Designing an antibody Fv against a Microvirus nonstructural protein

The target, a nonstructural protein from Microvirus sp. (possibly one domain of it): MQTKAGSLRQNKLLNEVKMQVKLYTIRDTVAGECGPVFTAKNDGVAIRQACLLLHDPSLDVSDYALYCLGTFETESMEFLEKTPYEIDIIIAYKAFSERMETVNAMNTYVKEVK

The starting Fv, with each chain numbered sequentially: VH: QVQLQESGPGLVAPSQSLSITCTVSGFSLTDSIVNWVRQPPGKGLEWLGMIVGEENTYYNSALKSRLSISKDNSKSQVFLKMNSLHTDDTARYYCARAYRRRLDYWGQGTTVTVSS VL: DIVLTQSPASLSASVGETVTITCRASGNIRKSLAWYQQKQGKSPQLLVYYASKLADGVPSRFSGSGSGTQYSLKINSLQPDDFGSYYCQHSGLFYTTFGGGTKLEIK

Predicted starting complex, target first:
Amino acid sequence: MQTKAGSLRQNKLLNEVKMQVKLYTIRDTVAGECGPVFTAKNDGVAIRQACLLLHDPSLDVSDYALYCLGTFETESMEFLEKTPYEIDIIIAYKAFSERMETVNAMNTYVKEVK
Amino acid sequence: QVQLQESGPGLVAPSQSLSITCTVSGFSLTDSIVNWVRQPPGKGLEWLGMIVGEENTYYNSALKSRLSISKDNSKSQVFLKMNSLHTDDTARYYCARAYRRRLDYWGQGTTVTVSS
Amino acid sequence: DIVLTQSPASLSASVGETVTITCRASGNIRKSLAWYQQKQGKSPQLLVYYASKLADGVPSRFSGSGSGTQYSLKINSLQPDDFGSYYCQHSGLFYTTFGGGTKLEIK
């Protein structure tokens, strides 16, 4: 109780003092360009955002890479982590695409039956 | 069973703000892209903006300073707000789902008239 | 951002005729182009996606084609129900854009 309550208050206070967002971009590796910077709470959310944007038959997902550019603290206007790293999206994209195709097929079936 | 339905104010005075609600069903807002599109009477389709997944929004650059798109996942609603209305903002306003870069489901649209 | 130039702006044709509407992109869009039909007073409806794929329920007398920067929608054997407006559409990663539209009227 005391330890749990104290840890909860500490986490709450940290969240209230600092607003941190992680910054990402999608790089077109063929063109050698990056898209606009976007924010996400964590890498998982950023992967989902990238999958949504890249889900199109005109695109080859292997031509693109997701990068985390760092963590931005909004009050101080500082990057807390400045070393960019690549996030592999290929496996997540395949799972995403299969799930979306299944959901879309179910929607079409229900529409036709009704 | 994917459906979208717009609800708006109908008549709004110039210089005021417009708020339109898009209520959706049959799909998850967190796994989707919803677009706002308008059409002035007798004219073509104009893209206003979109909300992608959880909270990322993108806007038509010509209108960006006056637009705000948001959502409430628990109510299955997407919101469009446009400030500083002009009579030229009179149009039918649509929300539409994007799937693989095409707008496969559209709402019926709601007409907003900006007039004194 | 990609700009779509649609032509003609208006077109008159008779039932039974074949018409073609064109959409030119300002850069290579790799067949990421859709066509919509809008009947008066109604919402747009998807006809064609990925340049040439027919949406469910669309009659085969509609066909889309094109690649690179040049795209077209062809309507064979026009029916009375085909009159209305037609729009091409492209989406980049972070935006959506439409052609100016083509109003197809009965002659």
């Amino acid at each position: 109780m005391q330890t749990k309550a104290g840890s909860l208050r500490q986490n709450k206070l940290l969240n209230e003092v600092k607003m941190q967002v992680k910054l990402y971009t999608i790089r077109d590796t063929v063109a050698g360009e990056c898209g606009p910077v976007f924010t996400a709470k964590n890498d998982g959310v950023a992967i989902r955002q990238a999958c949504l944007l890249l889900h199109d038959p005109s695109l080859d997902v292997s031509d693109y890479a997701l990068y985390c550019l760092g963590t931005f603290e909004t009050e101080s206007m500082e990057f807390l982590e400045k070393t960019p790293y690549e996030i592999d999206i290929i496996i997540a994209y395949k799972a995403f695409s299969e799930r979306m195709e299944t959901v879309n097929a179910m929607n079409t079936y229900v529409k036709e039956v009704k | 069973q994917v459906q979208l339905q717009e609800s708006g104010p109908g008549l709004v005075a110039p210089s005021q703000s417009l708020s339109i609600t898009c209520t959706v069903s049959g799909f998850s807002l967190t796994d989707s892209i919803v677009n706002w599109v308008r059409q002035p009477p007798g004219k073509g389709l104009e893209w206003l903006g979109m909300i992608v997944g959880e909270e990322n929004t993108y806007y038509n650059s010509a209108l960006k300073s006056r637009l705000s798109i948001s959502k409430d996942n628990s109510k299955s609603q997407v919101f469009l707000k446009m400030n500083s209305l002009h009579t030229d903002d009179t149009a039918r306003y649509y929300c539409a789902r994007a799937y693989r870069r095409r707008l496969d489901y559209w709402g019926q649209g709601t007409t907003v008239t900006v007039s004194s | 951002d990609i700009v779509l130039t649609q032509s003609p702006a208006s077109l008159s044709a008779s039932v039974g005729e074949t018409v073609t509407i064109t959409c030119r992109a300002s850069g290579n869009i790799r067949k990421s182009l859709a066509w919509y039909q809008q009947k008066q007073g109604k919402s747009p409806q998807l006809l064609v996606y990925y340049a040439s794929k027919l949406a469910d329920g669309v009659p085969s007398r509609f066909s889309g084609s094109g690649s690179g920067t040049q795209y077209s929608l062809k309507i064979n054997s026009l029916q009375p129900d085909d009159f209305g407006s037609y729009y091409c559409q492209h989406s980049g990663l972070f935006y959506t854009t439409f052609g100016g539209g083509t109003k197809l009227e009965i002659k």

Every structure and every change in binding here is computed, not measured.

Does heavy-chain R100M help or harm predicted binding?

Prediction: It helps, and the mutant becomes the incumbent. In CDR-H3, Arg100 packs against target His55 and Pro57 and forms a salt bridge with target Glu101. Methionine gives up the bridge, keeps the packing and adds target Asp56. This loop seems to value a flexible, nonpolar neighbour more than the ion pair.

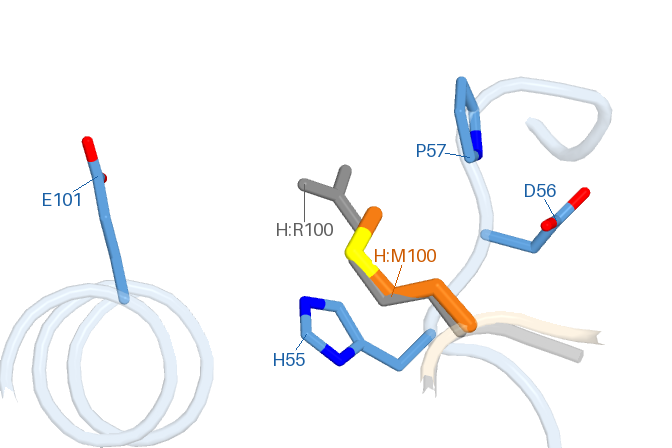
Heavy-chain R100M, with the old side chain in gray, the new one in orange, and target His55, Asp56, Pro57 and Glu101 in blue. In every panel, a dashed line is a polar contact in that particular model; the text follows the consensus of the predictions, so the two can differ.

Is heavy-chain E54R expected to increase affinity?

Prediction: No, a decrease is expected, so the incumbent stays. Glu54 in CDR-H2 rests on target Val45 and pairs with target Arg48. Arginine loses both contacts, making a backbone hydrogen bond to target Gln49 instead. A positive charge so near Arg48 is probably unwelcome.

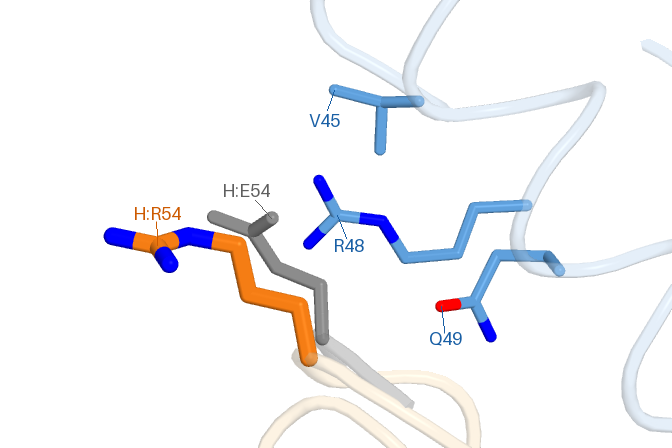
Heavy-chain E54R beside target Val45, Arg48 and Gln49.

What would you expect light-chain F94M to do to binding strength?

Prediction: Probably weaken it, so the mutation is dropped. Phe94 in CDR-L3 covers target Gly35, Pro36 and Leu53. Methionine keeps the latter pair and reaches target Phe38, but leaves Gly35. A flat ring may lie better against the exposed backbone of a glycine-proline loop.

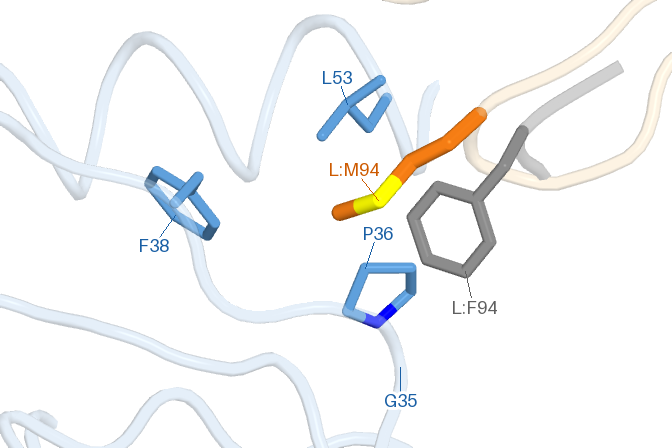
Heavy- and light-chain interface at light-chain F94M, with target Gly35, Pro36, Phe38 and Leu53.

If the incumbent acquires heavy-chain N56F, which way does modelled binding move?

Prediction: Sharply downward, and the incumbent stands. Asn56 in CDR-H2 lies against target Phe38, and phenylalanine extends the contact to target Thr39 and Gln49. The added contacts do not explain the loss, though the rigid ring may be too bulky here.

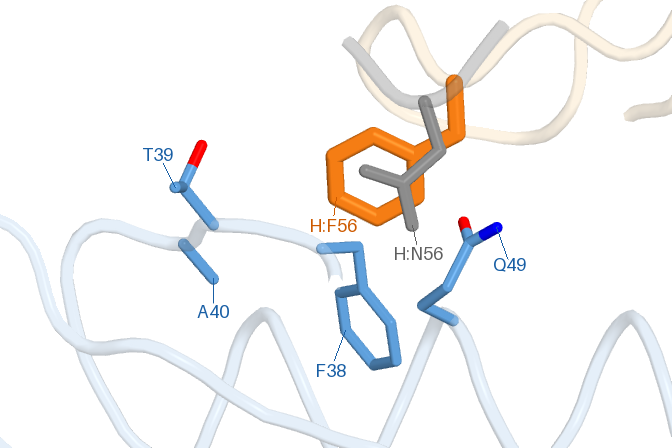
Heavy-chain N56F near target Phe38, Thr39, Ala40 and Gln49.

Is heavy-chain I33F predicted to help or harm binding?

Prediction: It harms it greatly and is discarded. Ile33 in CDR-H1 meets Leu52 on a target helix, while phenylalanine touches both Leu52 and Leu53. Both side chains are hydrophobic, so shape is the likely difficulty, with the compact isoleucine fitting better.

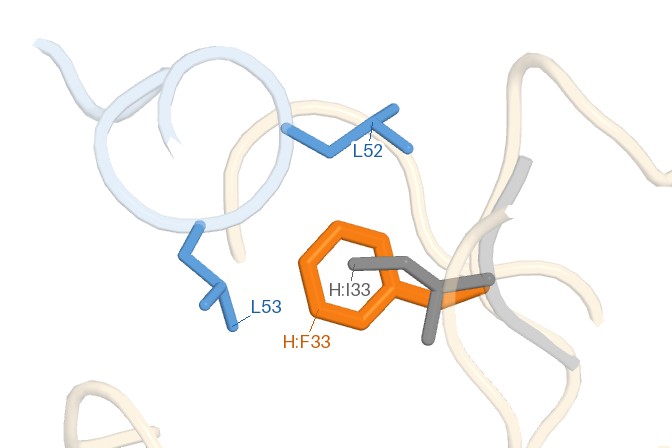
Heavy-chain I33F against target Leu52 and Leu53.

Should we expect higher affinity from light-chain Y50W?

Prediction: No, little change is expected, and tyrosine stays. Tyr50 in CDR-L2 packs against target Pro57 and Ser58. Tryptophan keeps Pro57 and trades Ser58 for a hydrogen bond to target Asp56. Elsewhere, heavy-chain Arg101 gains a salt bridge to that aspartate, while heavy-chain Asp31 loses one to target Arg48. The gains and losses may cancel.

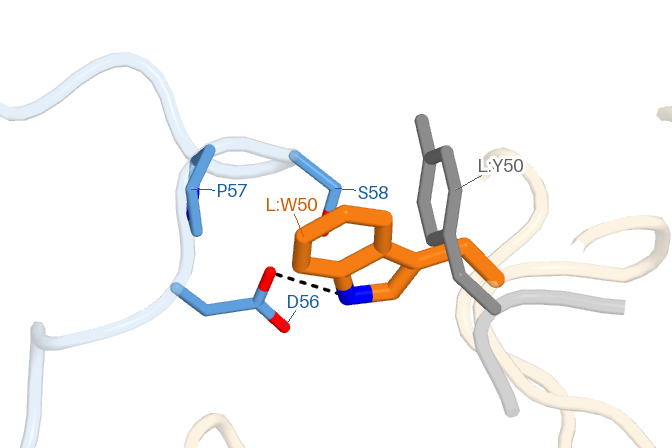
Light-chain Y50W beside target Asp56, Pro57 and Ser58.

What, if anything, is light-chain D56H likely to do to binding?

Prediction: Probably nothing, so it is not carried forward. Light-chain Asp56 in CDR-L2 only grazes target Thr108, whereas histidine lies against Thr108, Lys111 and Glu112. These polar residues near the end of the target chain may offer little worth burying.

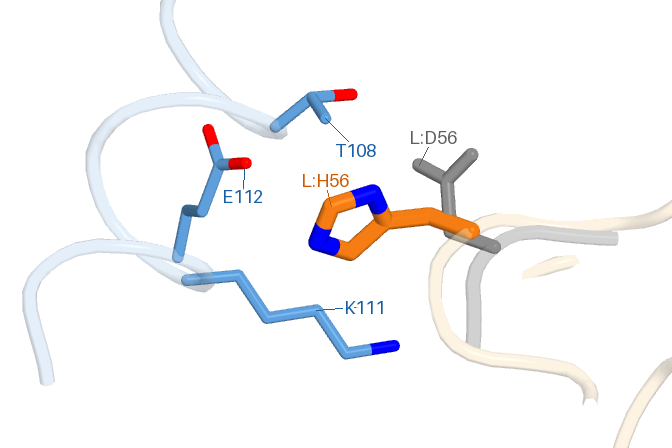
Light-chain D56H with target Thr108, Lys111 and Glu112.

Suppose the incumbent takes on heavy-chain N56L: where does predicted binding go?

Prediction: Upward, and this becomes the incumbent, with R100M retained. Leucine keeps asparagine's contact with target Phe38, and adds packing and a backbone hydrogen bond to target Gln49. Heavy-chain Glu55 also gains a backbone bond to Gln49 as heavy-chain Val52 loses one. Close to asparagine in shape, leucine plausibly adds nonpolar surface without phenylalanine's bulk. The gain comes even though heavy-chain Glu54 loses its salt bridge to target Arg48, so that bridge appears dispensable.

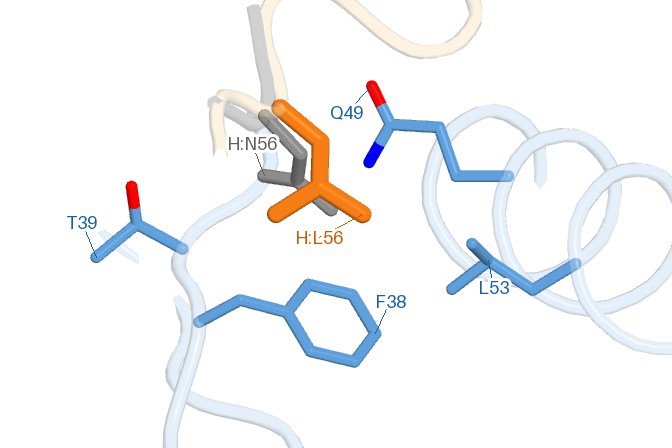
Heavy-chain N56L among target Phe38, Thr39, Gln49 and Leu53.

Does light-chain F94L help or harm modelled binding?

Prediction: It harms it, so Phe94 remains. Leucine still touches target Pro36 and Leu53 but, like methionine, misses Gly35. The shared loss suggests that hydrophobicity alone is insufficient and that the ring's breadth matters.

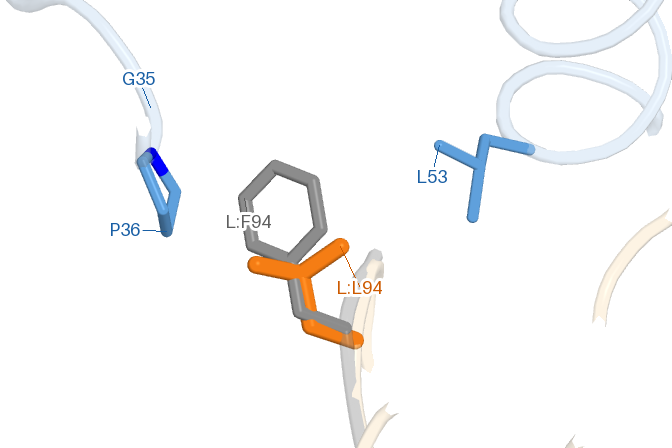
Light-chain F94L next to target Gly35, Pro36 and Leu53.

Is an increase in affinity expected from light-chain D56L?

Prediction: No, affinity should stay about the same, as does the incumbent. Aspartate touches target Thr108, and leucine adds Lys111 and Glu112, just as histidine does. With acidic, polar aromatic and aliphatic side chains faring alike, this position seems to contribute little.

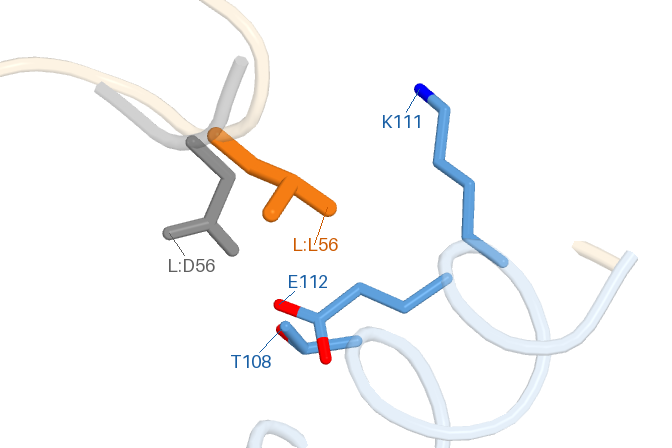
Light-chain D56L with target Thr108, Lys111 and Glu112.

How would you expect light-chain L93F to affect binding strength?

Prediction: It probably weakens it, and leucine is kept. Leu93 in CDR-L3 nestles against target Leu53, Leu54 and Tyr64. Phenylalanine adds target Leu59, but heavy-chain Arg101 loses its contact with that residue, and heavy-chain Tyr58 and light-chain Phe94 both come away from target Leu53. The larger ring appears to displace its own neighbours.

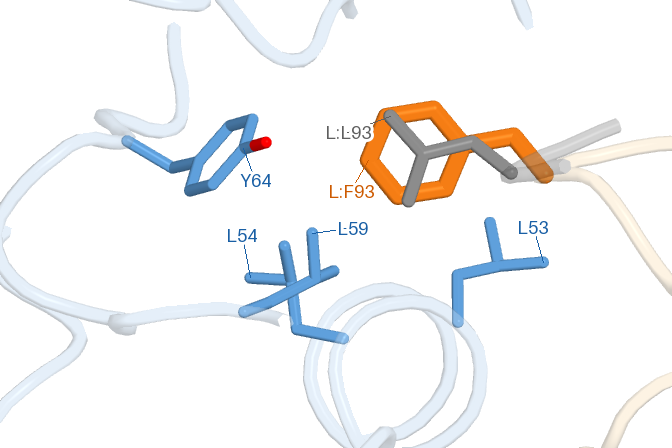
Light-chain L93F among target Leu53, Leu54, Leu59 and Tyr64.

With heavy-chain G53F added to the incumbent, which direction does computed binding take?

Prediction: Steeply downward, so the mutation is rejected. Gly53 in CDR-H2 just brushes target Gln49 and Leu52. Phenylalanine presses on both and on Val45 and Arg48 along the same helix, while heavy-chain Glu54 and Glu55 lose their backbone hydrogen bonds to Gln49. Glycine probably lets the loop approach closely enough to form them.

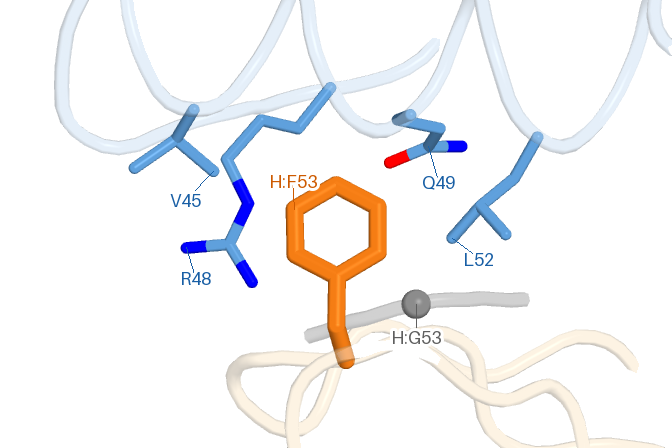
Heavy-chain G53F against target Val45, Arg48, Gln49 and Leu52.

Is heavy-chain Y99L a help or a harm to predicted binding?

Prediction: A harm, and the incumbent is unchanged. Tyr99 in CDR-H3 spans target His55, Met100 and Asn104, whereas leucine makes only a glancing contact with Asn104. It seems too short to bridge the target's loop and the adjacent helix.

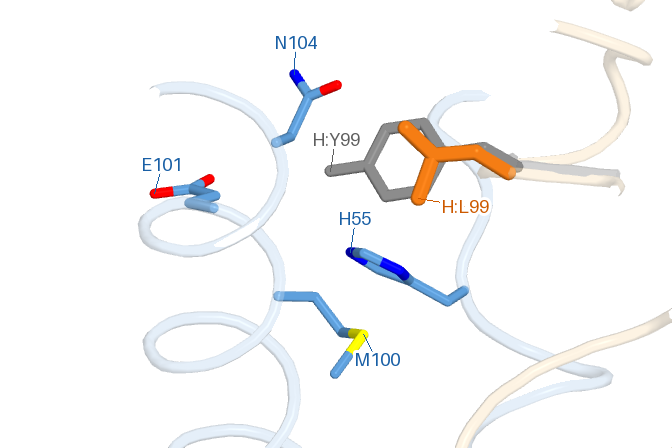
Heavy-chain Y99L near target His55, Met100, Glu101 and Asn104.

Is heavy-chain T30W expected to raise affinity?

Prediction: No, no real change is expected, and threonine stays. Thr30 in CDR-H1 hydrogen-bonds to target Arg48. Tryptophan loses that bond and only skims Arg48 and target Leu52. The position appears to have room to spare but little for a large ring to grip.

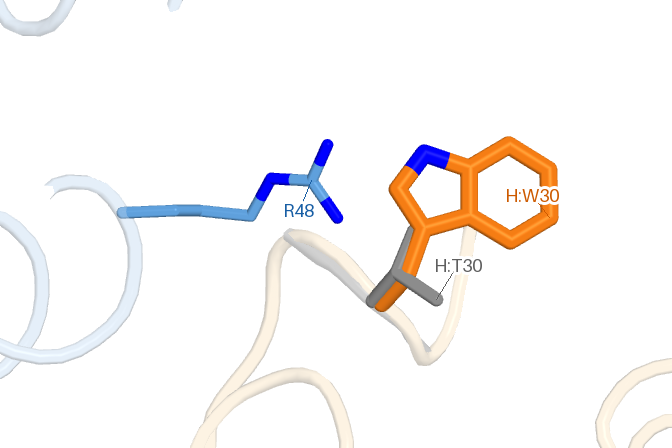
Heavy-chain T30W beside target Arg48.

What effect on binding, if any, would you expect from heavy-chain Y99F?

Prediction: Probably none, so the incumbent keeps Tyr99. Phenylalanine preserves the packing against target His55, Met100 and Asn104 and also touches target Glu101. The ring, rather than tyrosine's hydroxyl, seems to do the work.

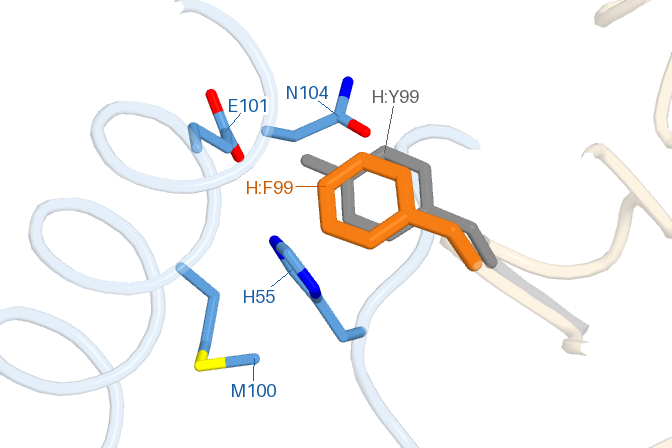
Heavy-chain Y99F with target His55, Met100, Glu101 and Asn104.

If the incumbent gains heavy-chain Y99E, which way is binding predicted to shift?

Prediction: Downward, and the mutation is set aside. Glutamate scarcely reaches target His55 and Asn104 and loses target Met100. Heavy-chain Asp31 also loses its salt bridge to target Arg99 and its contact with that methionine. Together with the leucine and phenylalanine results, this points to a need for an aromatic ring.

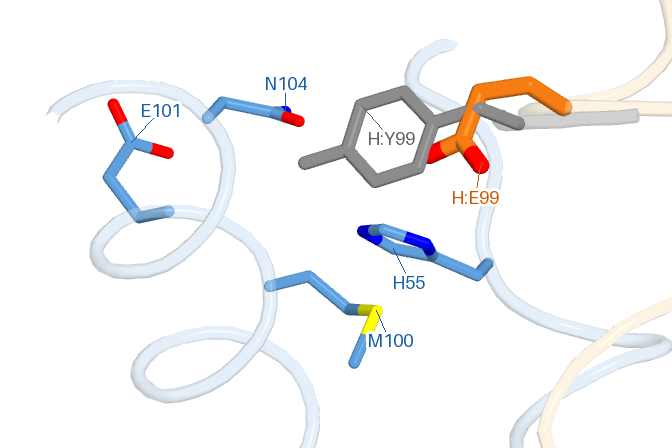
Heavy-chain Y99E near target His55, Met100, Glu101 and Asn104.

The best design carries heavy-chain R100M and N56L. It is predicted to bind far better than the starting Fv, and its interface is modelled with confidence.

Its sequence: VH: QVQLQESGPGLVAPSQSLSITCTVSGFSLTDSIVNWVRQPPGKGLEWLGMIVGEELTYYNSALKSRLSISKDNSKSQVFLKMNSLHTDDTARYYCARAYMRRLDYWGQGTTVTVSS VL: DIVLTQSPASLSASVGETVTITCRASGNIRKSLAWYQQKQGKSPQLLVYYASKLADGVPSRFSGSGSGTQYSLKINSLQPDDFGSYYCQHSGLFYTTFGGGTKLEIK

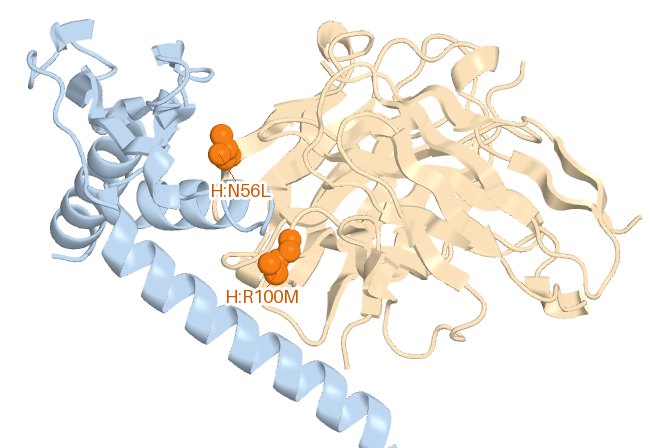
The whole final complex, with the target in pale blue, the binder in pale orange and the side chains that differ from the start as orange spheres.

What does this target want from a binder?

The predictions favor close-fitting nonpolar side chains around target Leu52 and Leu53, the following loop through Leu59, and Phe38. They prefer methionine to arginine at heavy-chain 100, and compact aliphatic residues at heavy-chain 33 (isoleucine), heavy-chain 56 (leucine) and light-chain 93 (leucine). Glycine at heavy-chain 53 appears to let the CDR-H2 backbone bond to target Gln49. Aromatic rings are favored at light-chain 94, over target Gly35 and Pro36, and at heavy-chain 99, where tyrosine or phenylalanine spans target His55, Met100 and Asn104.

In the final model, heavy-chain Asp31 pairs with target Arg48 and Arg99, and the predictions prefer glutamate to arginine at heavy-chain 54 nearby. Heavy-chain 30 and light-chain 50 and 56 tolerate the mutations tried without gaining from them. Above all, the predictions argue against removing the favored rings or putting phenylalanine at heavy-chain 33, 53 or 56 or light-chain 93, where it touches more of the target yet lowers expected binding.